Redesigning a minibinder against a putative 3-methyladenine DNA glycosylase

The target is a putative 3-methyladenine DNA glycosylase from Gemmatimonadota, possibly a single domain of the protein.

Target sequence: MERFAVPAPTLARRMLGWRLVSEVGGVRTSGRVIETEAYLGPEDPASHAATRKGRTDRNASMFEGGGTAYLYFTYGMHWCFNVAAGAPGEPGAVLVRALEPLEGREVMEARRGRSRDLTSGPARLCQALGLDGTHDGHRLEGPPLWIEEGDAPDERRIGVSGRVGIRKARRWPLRFFLEGHPDLSGGKAPPSDPRTLPAELHWIHRPGSSIRRSTSTESA

Starting binder sequence: MTEMEKRAVQVLKDYVKENGREEGLENLYEFAEDLFEKFKDDGIDGLPPADKIYKQAKEEVLAEE

In silico complex, binder last:
Amino acid sequence: MERFAVPAPTLARRMLGWRLVSEVGGVRTSGRVIETEAYLGPEDPASHAATRKGRTDRNASMFEGGGTAYLYFTYGMHWCFNVAAGAPGEPGAVLVRALEPLEGREVMEARRGRSRDLTSGPARLCQALGLDGTHDGHRLEGPPLWIEEGDAPDERRIGVSGRVGIRKARRWPLRFFLEGHPDLSGGKAPPSDPRTLPAELHWIHRPGSSIRRSTSTESA
Amino acid sequence: MTEMEKRAVQVLKDYVKENGREEGLENLYEFAEDLFEKFKDDGIDGLPPADKIYKQAKEEVLAEE
């Protein structure tokens, strides 16, 4: 998957506007990606693959190359859906935090047990699309779960913030979202501060890179 | 208790086991508060009050051997 063989922050930003499509249970559900977080692997203390932790049975899919689904069951409560980024052996990953519901709203409503807030959070979108651990390691190239490229959003709508719910590297500019979208997750994200990035990671914020600095620190 | 509540209580009890009974119990309230904030941030609906789950888990741990 050439389109996924890029650094996690690049992929996380590019995936805004792309579509996640599920045929789980023989029924089609899909959503437009509106909120992502990048996890950089070894150098990222918030990553499941931070240097101290390395490769484990739980995080093995992170190492299988860009476009591999990485599903984990957090605290026994819910699934999180991630997309591996980069080359095989590189454990960068993108967490998908929220979708705009597209196809299969009635199926999503049935799975969610409600008509609102169908895909506005990591737990919600996994439930809505029927995602679970059986999809871990799946290549996101075709049924039952794949990603379709979509139109790039207006860059003025792309917000950047710190990531939700982490304690370390809280202000690294690694959460990307479509500002003002009603289906954004309700997670509280800190404003980003690129100056807190180690020098070797400053490429994430450079002009002309695939990631642009956001002025919208209050919208997360 | 609901299934969600039972799962949450068990997560807190597992935390105590993993960290040792004395230290785990001492830190359990803070762990519960942090955990429930994460559950809310991740979009888990219908969460009970963290204090309720904390009290139940503590009570069950104290009742065990």

Every structure and outcome here is computed, so gains and losses reflect predictions, not measured affinities.

The first step makes K38L, D41Y and D42H in the starting binder, our initial template, and gives a large predicted loss. The variant has no reliable pose. In the template's second helix, K38 rests on the target's Y75 and D41 lies against its V164 and G187. D42 forms a salt bridge with the target's R97, hydrogen-bonds to its H78 and touches its P122. Histidine lacks the negative charge for that bridge, a plausible cause, though any of the changes could contribute.

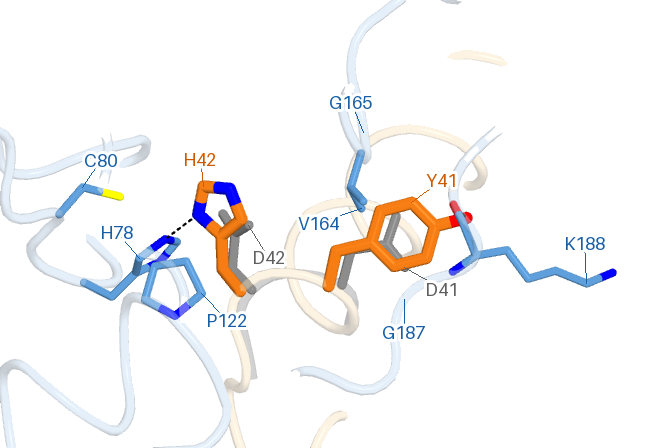
D41Y and D42H near the target's H78, P122, V164 and K188, with old side chains gray, new ones orange and target residues blue. Each close-up shows one of several predicted models, with close polar atoms joined by dashes; the text goes by what most predictions agree on, which may be fewer bonds.

R7Y with E37K brings a predicted loss, and the placement is again uncertain. R7, in the binder's first helix, had hydrogen-bonded to the target's G76 backbone and leaned on its M77, while E37 paired with its K188. Tyrosine may not reproduce arginine's flexible reach, and lysine would bring like charges together.

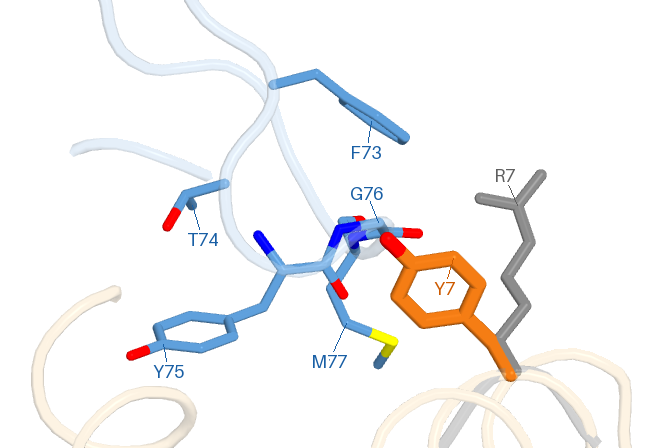
R7Y, with the variant laid onto the earlier design's pose, beside target residues F73 to M77.

The next step combines F31L, L35Y and E37D, for a large predicted loss. F31 and L35 both met the target's Y75 from the second helix. Shrinking one and enlarging the other may spoil the fit around that ring, and aspartate has less reach toward the target's K188. Without a dependable pose, these remain guesses.

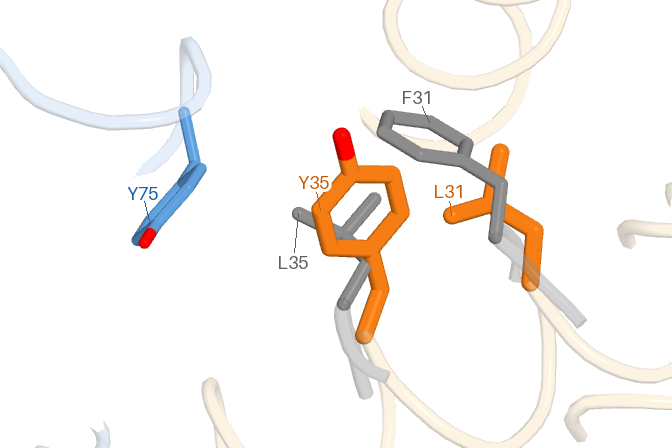
L35Y and F31L beside the target's Y75.

V11T and I44L together produce a predicted gain. Threonine, in the first helix, keeps valine's contact with the target's Y75 and adds a hydrogen bond to its backbone, which a hydroxyl on a similarly shaped side chain is well suited to do. L44, in the loop after the second helix, touches the target's M77 and H78 as isoleucine did. The binder's M4 and A8 also come against that methionine. The credit cannot be divided, and both changes enter the template.

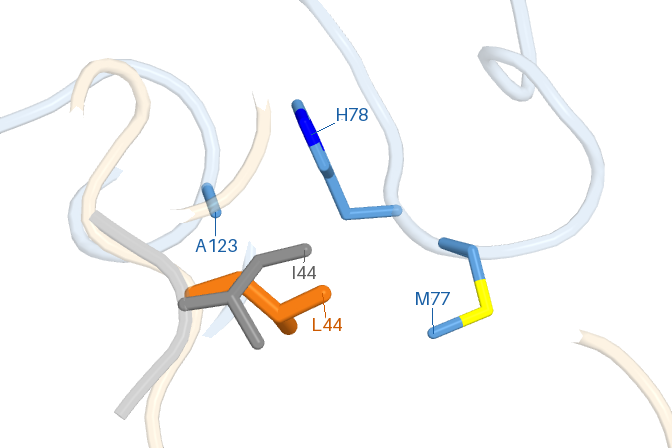
I44L with the target's M77, H78 and A123.

Pairing F39M with D42M leads to a large predicted loss, with no trustworthy pose. F39 had lain against the target's Y75 and M77, a nonpolar role that methionine could plausibly fill. It cannot stand in for the D42 carboxylate beside the target's R97 and H78, which makes position 42 the likelier culprit.

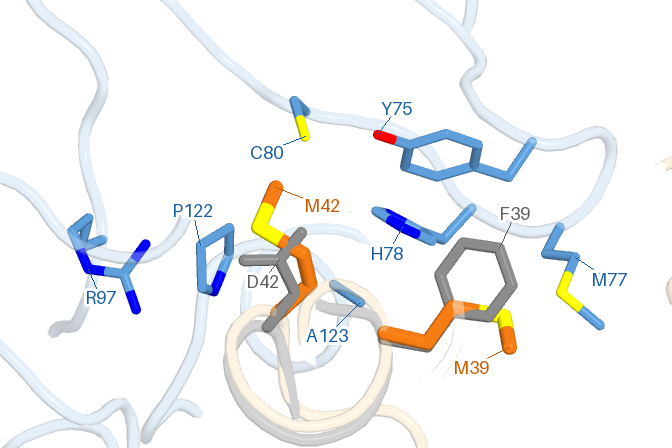
D42M and F39M among the target's Y75, M77, H78, R97 and P122.

F39M with D41W is a predicted loss. M39 retains phenylalanine's partners. W41 keeps the backbone hydrogen bond to the target's R97 and the contact with its V164, and spreads along its loop from S185 to K188, though aspartate's hydrogen bond to the K188 backbone goes. The binder's K38 also reaches the target's G165. Broader coverage does not help here, and the contacts do not clearly say why.

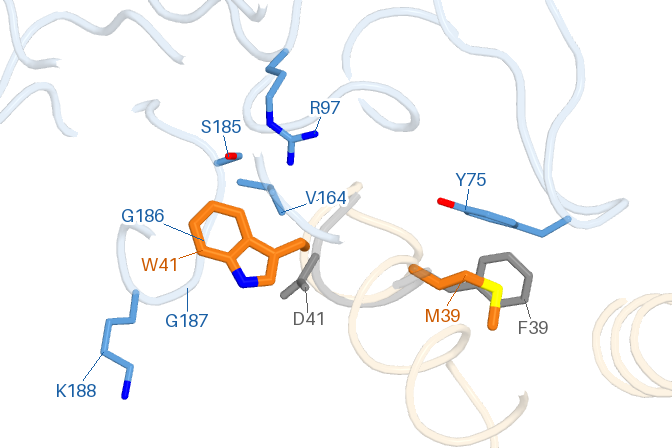
D41W and F39M with the target's Y75, R97, V164 and S185 to K188.

E37Q, F39M and E59K come next and yield a predicted gain. M39 touches the target's M77 and H78, where phenylalanine touched its Y75 and M77, and the binder's R7 picks up the target's F73. A flexible side chain may settle better here. Position 37 has no stable contact before or after, its original salt bridge having already lapsed, and neither does position 59 in the third helix. Both changes make the binder less negative, so methionine cannot be given sole credit. This variant becomes the template.

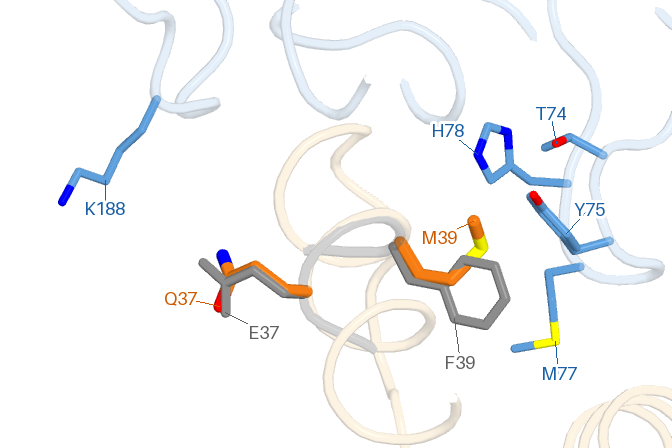
F39M and E37Q with the target's Y75, M77, H78 and K188.

With R7K and D42F the result is a large predicted loss, and the binder cannot be placed with confidence. Lysine keeps the charge at position 7 but lacks the flat guanidinium of arginine, which met the target's F73 and G76. Phenylalanine puts a bulky, uncharged ring where aspartate paired with the target's R97.

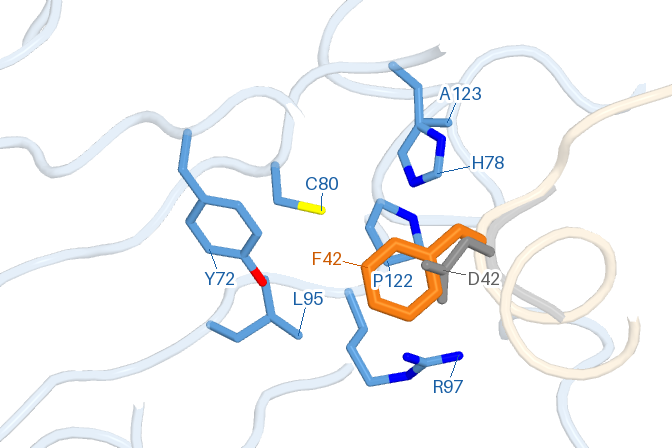
D42F surrounded by the target's H78, C80, R97, P122 and A123.

F31Y plus L35I leaves the prediction essentially unchanged. Position 31 now has no lasting contact with either ring, and isoleucine meets the target's Y75 as leucine did. The binder's K38 gains a hydrogen bond to the target's G165 backbone, M39 trades the target's H78 for Y75, and R7 lets go of its F73 and G76. These shifts may cancel, and the template stays.

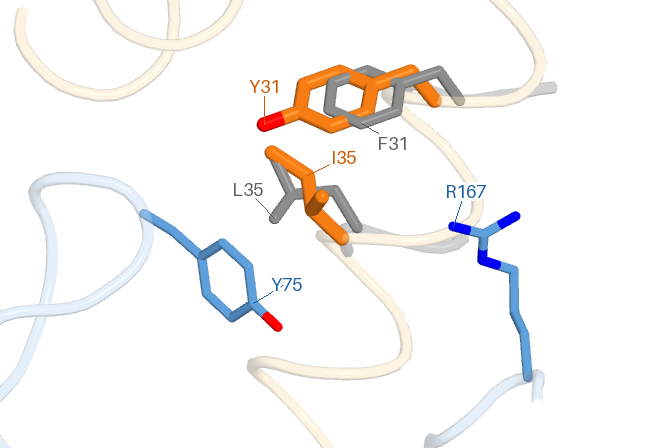
L35I and F31Y near the target's Y75 and R167.

A large predicted loss follows M39N with D41K, although the contacts look much alike. N39 still touches the target's M77 and now hydrogen-bonds to its H78, while K41 keeps aspartate's partners. Asparagine may be too small and polar for this spot, and lysine's charge may be unwelcome near the target's R97 and K188.

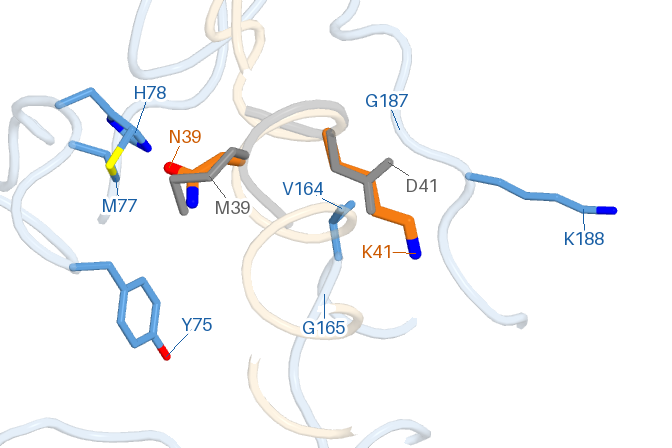
D41K and M39N with the target's M77, H78, V164, G187 and K188.

K38R and L47I give a predicted loss. Lysine only grazed the target's Y75 and G165. Arginine engages both and hydrogen-bonds to the tyrosine, but carries its positive charge close to the target's R167. In the binder's loop, I47 gives up leucine's faint touch on the target's M77. The binder's A8 also leaves that methionine, and M39 leaves the target's H78. Repulsion and looser packing could each outweigh the new bond.

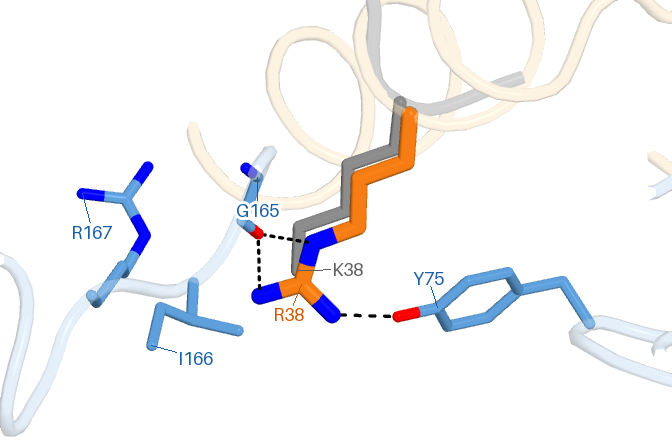
K38R beside the target's Y75, G165 and R167.

The step making K38E and D42N ends in a large predicted loss, without a credible pose. Asparagine is nearly aspartate's shape and can still hydrogen-bond, but cannot form a salt bridge with the target's R97. That suggests the charge itself matters, although the simultaneous charge reversal at position 38 prevents a clean test.

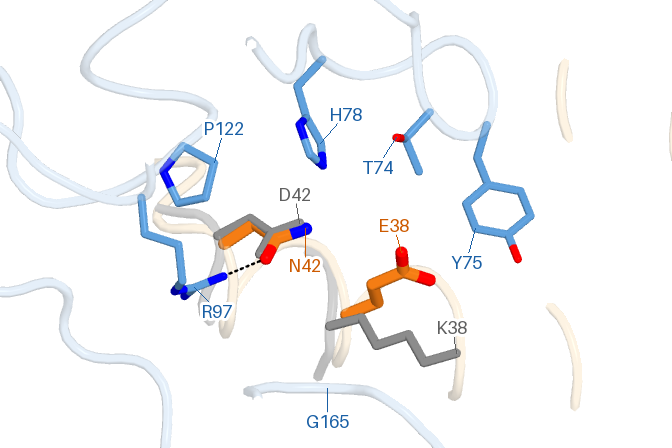
D42N and K38E with the target's Y75, H78, R97 and G165.

M4L with D41W delivers a predicted gain. L4, early in the first helix, keeps methionine's contact with the target's M77, which the binder's L35 now joins. W41 preserves the backbone bond to the target's R97 and extends aspartate's footprint on its V164 and G187 to G165 and K188. A broad indole plausibly suits these glycine-containing loops, whose backbone is accessible. Yet W41 and M39 were together in an earlier loss, so any benefit seems to depend on the rest of the binder, or the gain comes from L4. Both changes are carried forward.

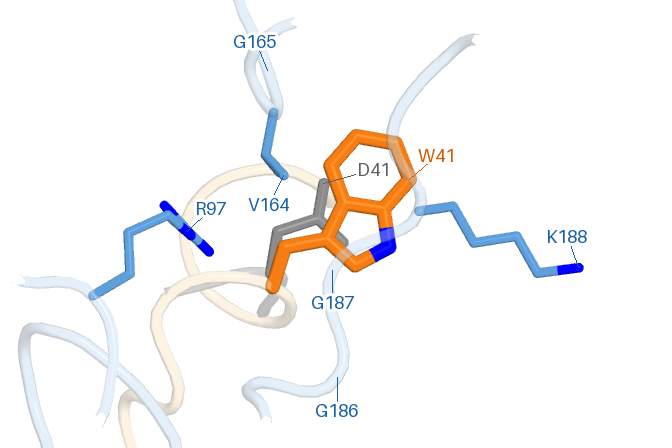
D41W against the target's R97, V164, G165, G187 and K188.

D14N and K38F bring a predicted loss. Position 14, in the first helix, makes no consistent contact in either form. F38 keeps lysine's contact with the target's Y75 and adds G165, but the binder's T11, L35 and M39 lose their packing against the target's Y75, M77 and H78, respectively. The rigid ring may be nudging the binder out of its seat.

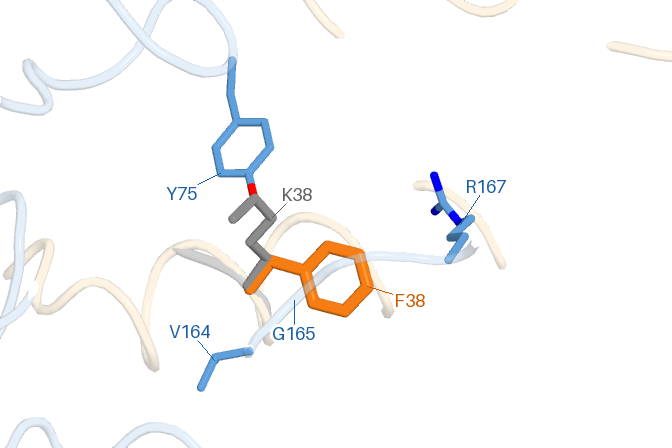
K38F, from the variant with D14N, near the target's Y75, G165 and R167.

Making D14N, K38F and E65Q together is also a predicted loss. The binder's terminal residue 65 has no regular partner either way, and F38 again meets the target's Y75 and G165. The binder's R7 swaps the target's G76, hydrogen bond included, for M77. M39 gains the target's Y75, while L35 loses its M77, again suggesting a disturbed fit.

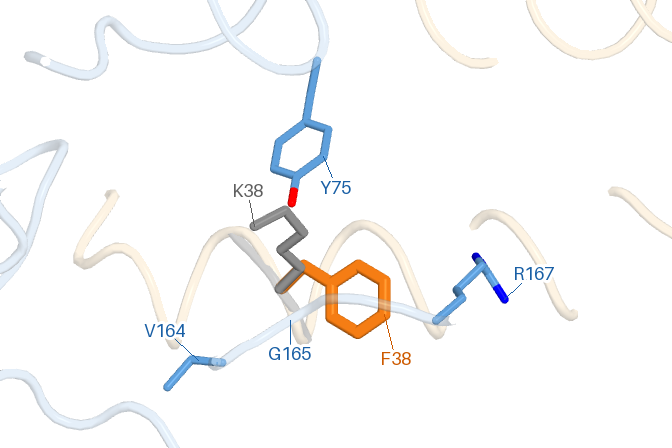
K38F, from the variant with D14N and E65Q, near the target's Y75, G165 and R167.

For K38F with K52V, the outcome is a predicted loss. Position 52, in the third helix, has no persistent target contact before or after. F38 now trades the target's Y75 for G165, which the binder's W41 no longer touches, so the ring may just be taking over its neighbor's contact.

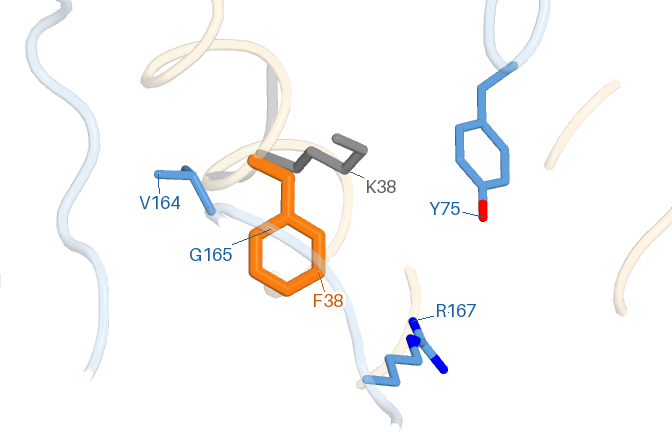
K38F, from the variant with K52V, near the target's Y75, V164 and G165.

L4F, R7N and K38Y together cause a large predicted loss. F4 stays on the target's M77, and Y38 covers its Y75 and G165. The shorter N7 touches the target's M77 but gives up arginine's hold on its F73 and G76. The binder's M39 also loses the target's H78, and L44 its M77. Reduced reach at position 7 and added bulk elsewhere could both contribute.

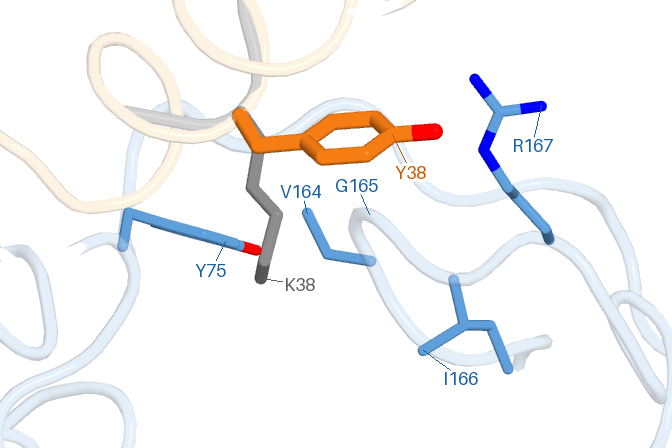
K38Y beside the target's Y75, V164, G165 and R167.

K38F with E65Q results in a large predicted loss. F38 touches the target's Y75 and G165, and M39 gains that tyrosine, but the binder's R7 releases the target's F73 and G76, including the hydrogen bond. That may be the costly part. The contacts do not explain why the same pair fared less badly with D14N, which has no steady target partner.

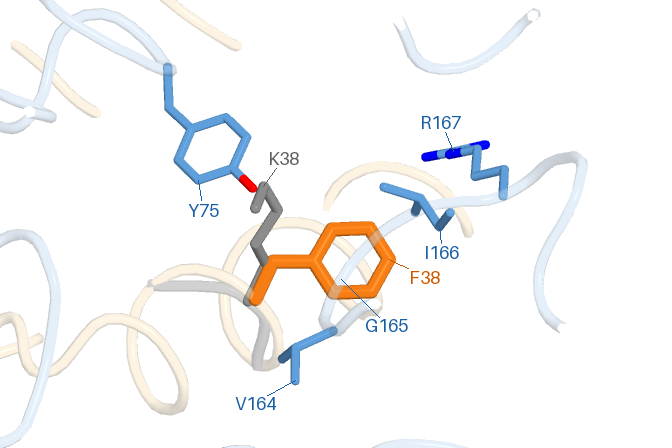
K38F, from the variant with E65Q, near the target's Y75, G165 and R167.

The best design overall is the template formed by the M4L and D41W step. It also carries V11T, E37Q, F39M, I44L and E59K, has a confidently modelled interface, and is a large predicted gain over the start.

Final binder sequence: MTELEKRAVQTLKDYVKENGREEGLENLYEFAEDLFQKMKWDGLDGLPPADKIYKQAKKEVLAEE

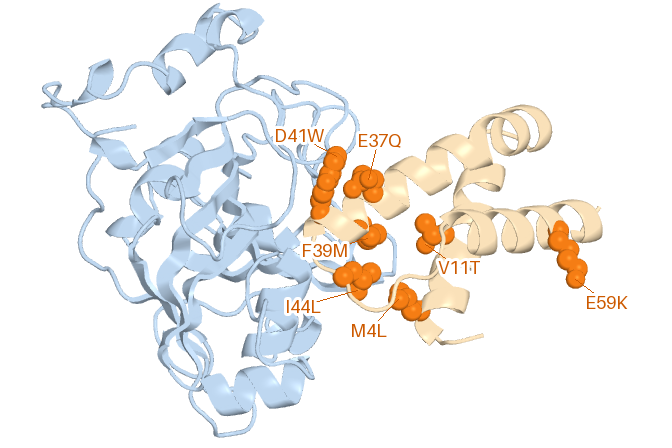
The whole final complex, with the target pale blue, the binder pale orange and side chains that differ from the start as orange spheres.

The predictions favor a binder that wraps the target's Y75, M77 and H78 in modest nonpolar side chains: leucine at binder positions 4, 35 and 44, alanine at 8 and methionine at 39. Backbone hydrogen-bond partners in that target loop are met by the binder's R7 and T11. On the target's arginine-rich side, they favor acids, with the binder's D42 paired to R97 and its D45 to R112 and R114, although D45 was never varied. The binder's G43 backbone bonds to the target's R124, and tryptophan at 41 can, in the right setting, cover the target's V164 and G187 loops.

Above all, the predictions argue against replacing D42, since every variant that did so lost its defined pose. They also disfavor replacing R7, putting arginine or an aromatic ring in place of K38, and combining asparagine at 39 with lysine at 41. Each of these came with other changes, so they are patterns rather than isolated effects. An added contact often fails to pay when established ones slip elsewhere.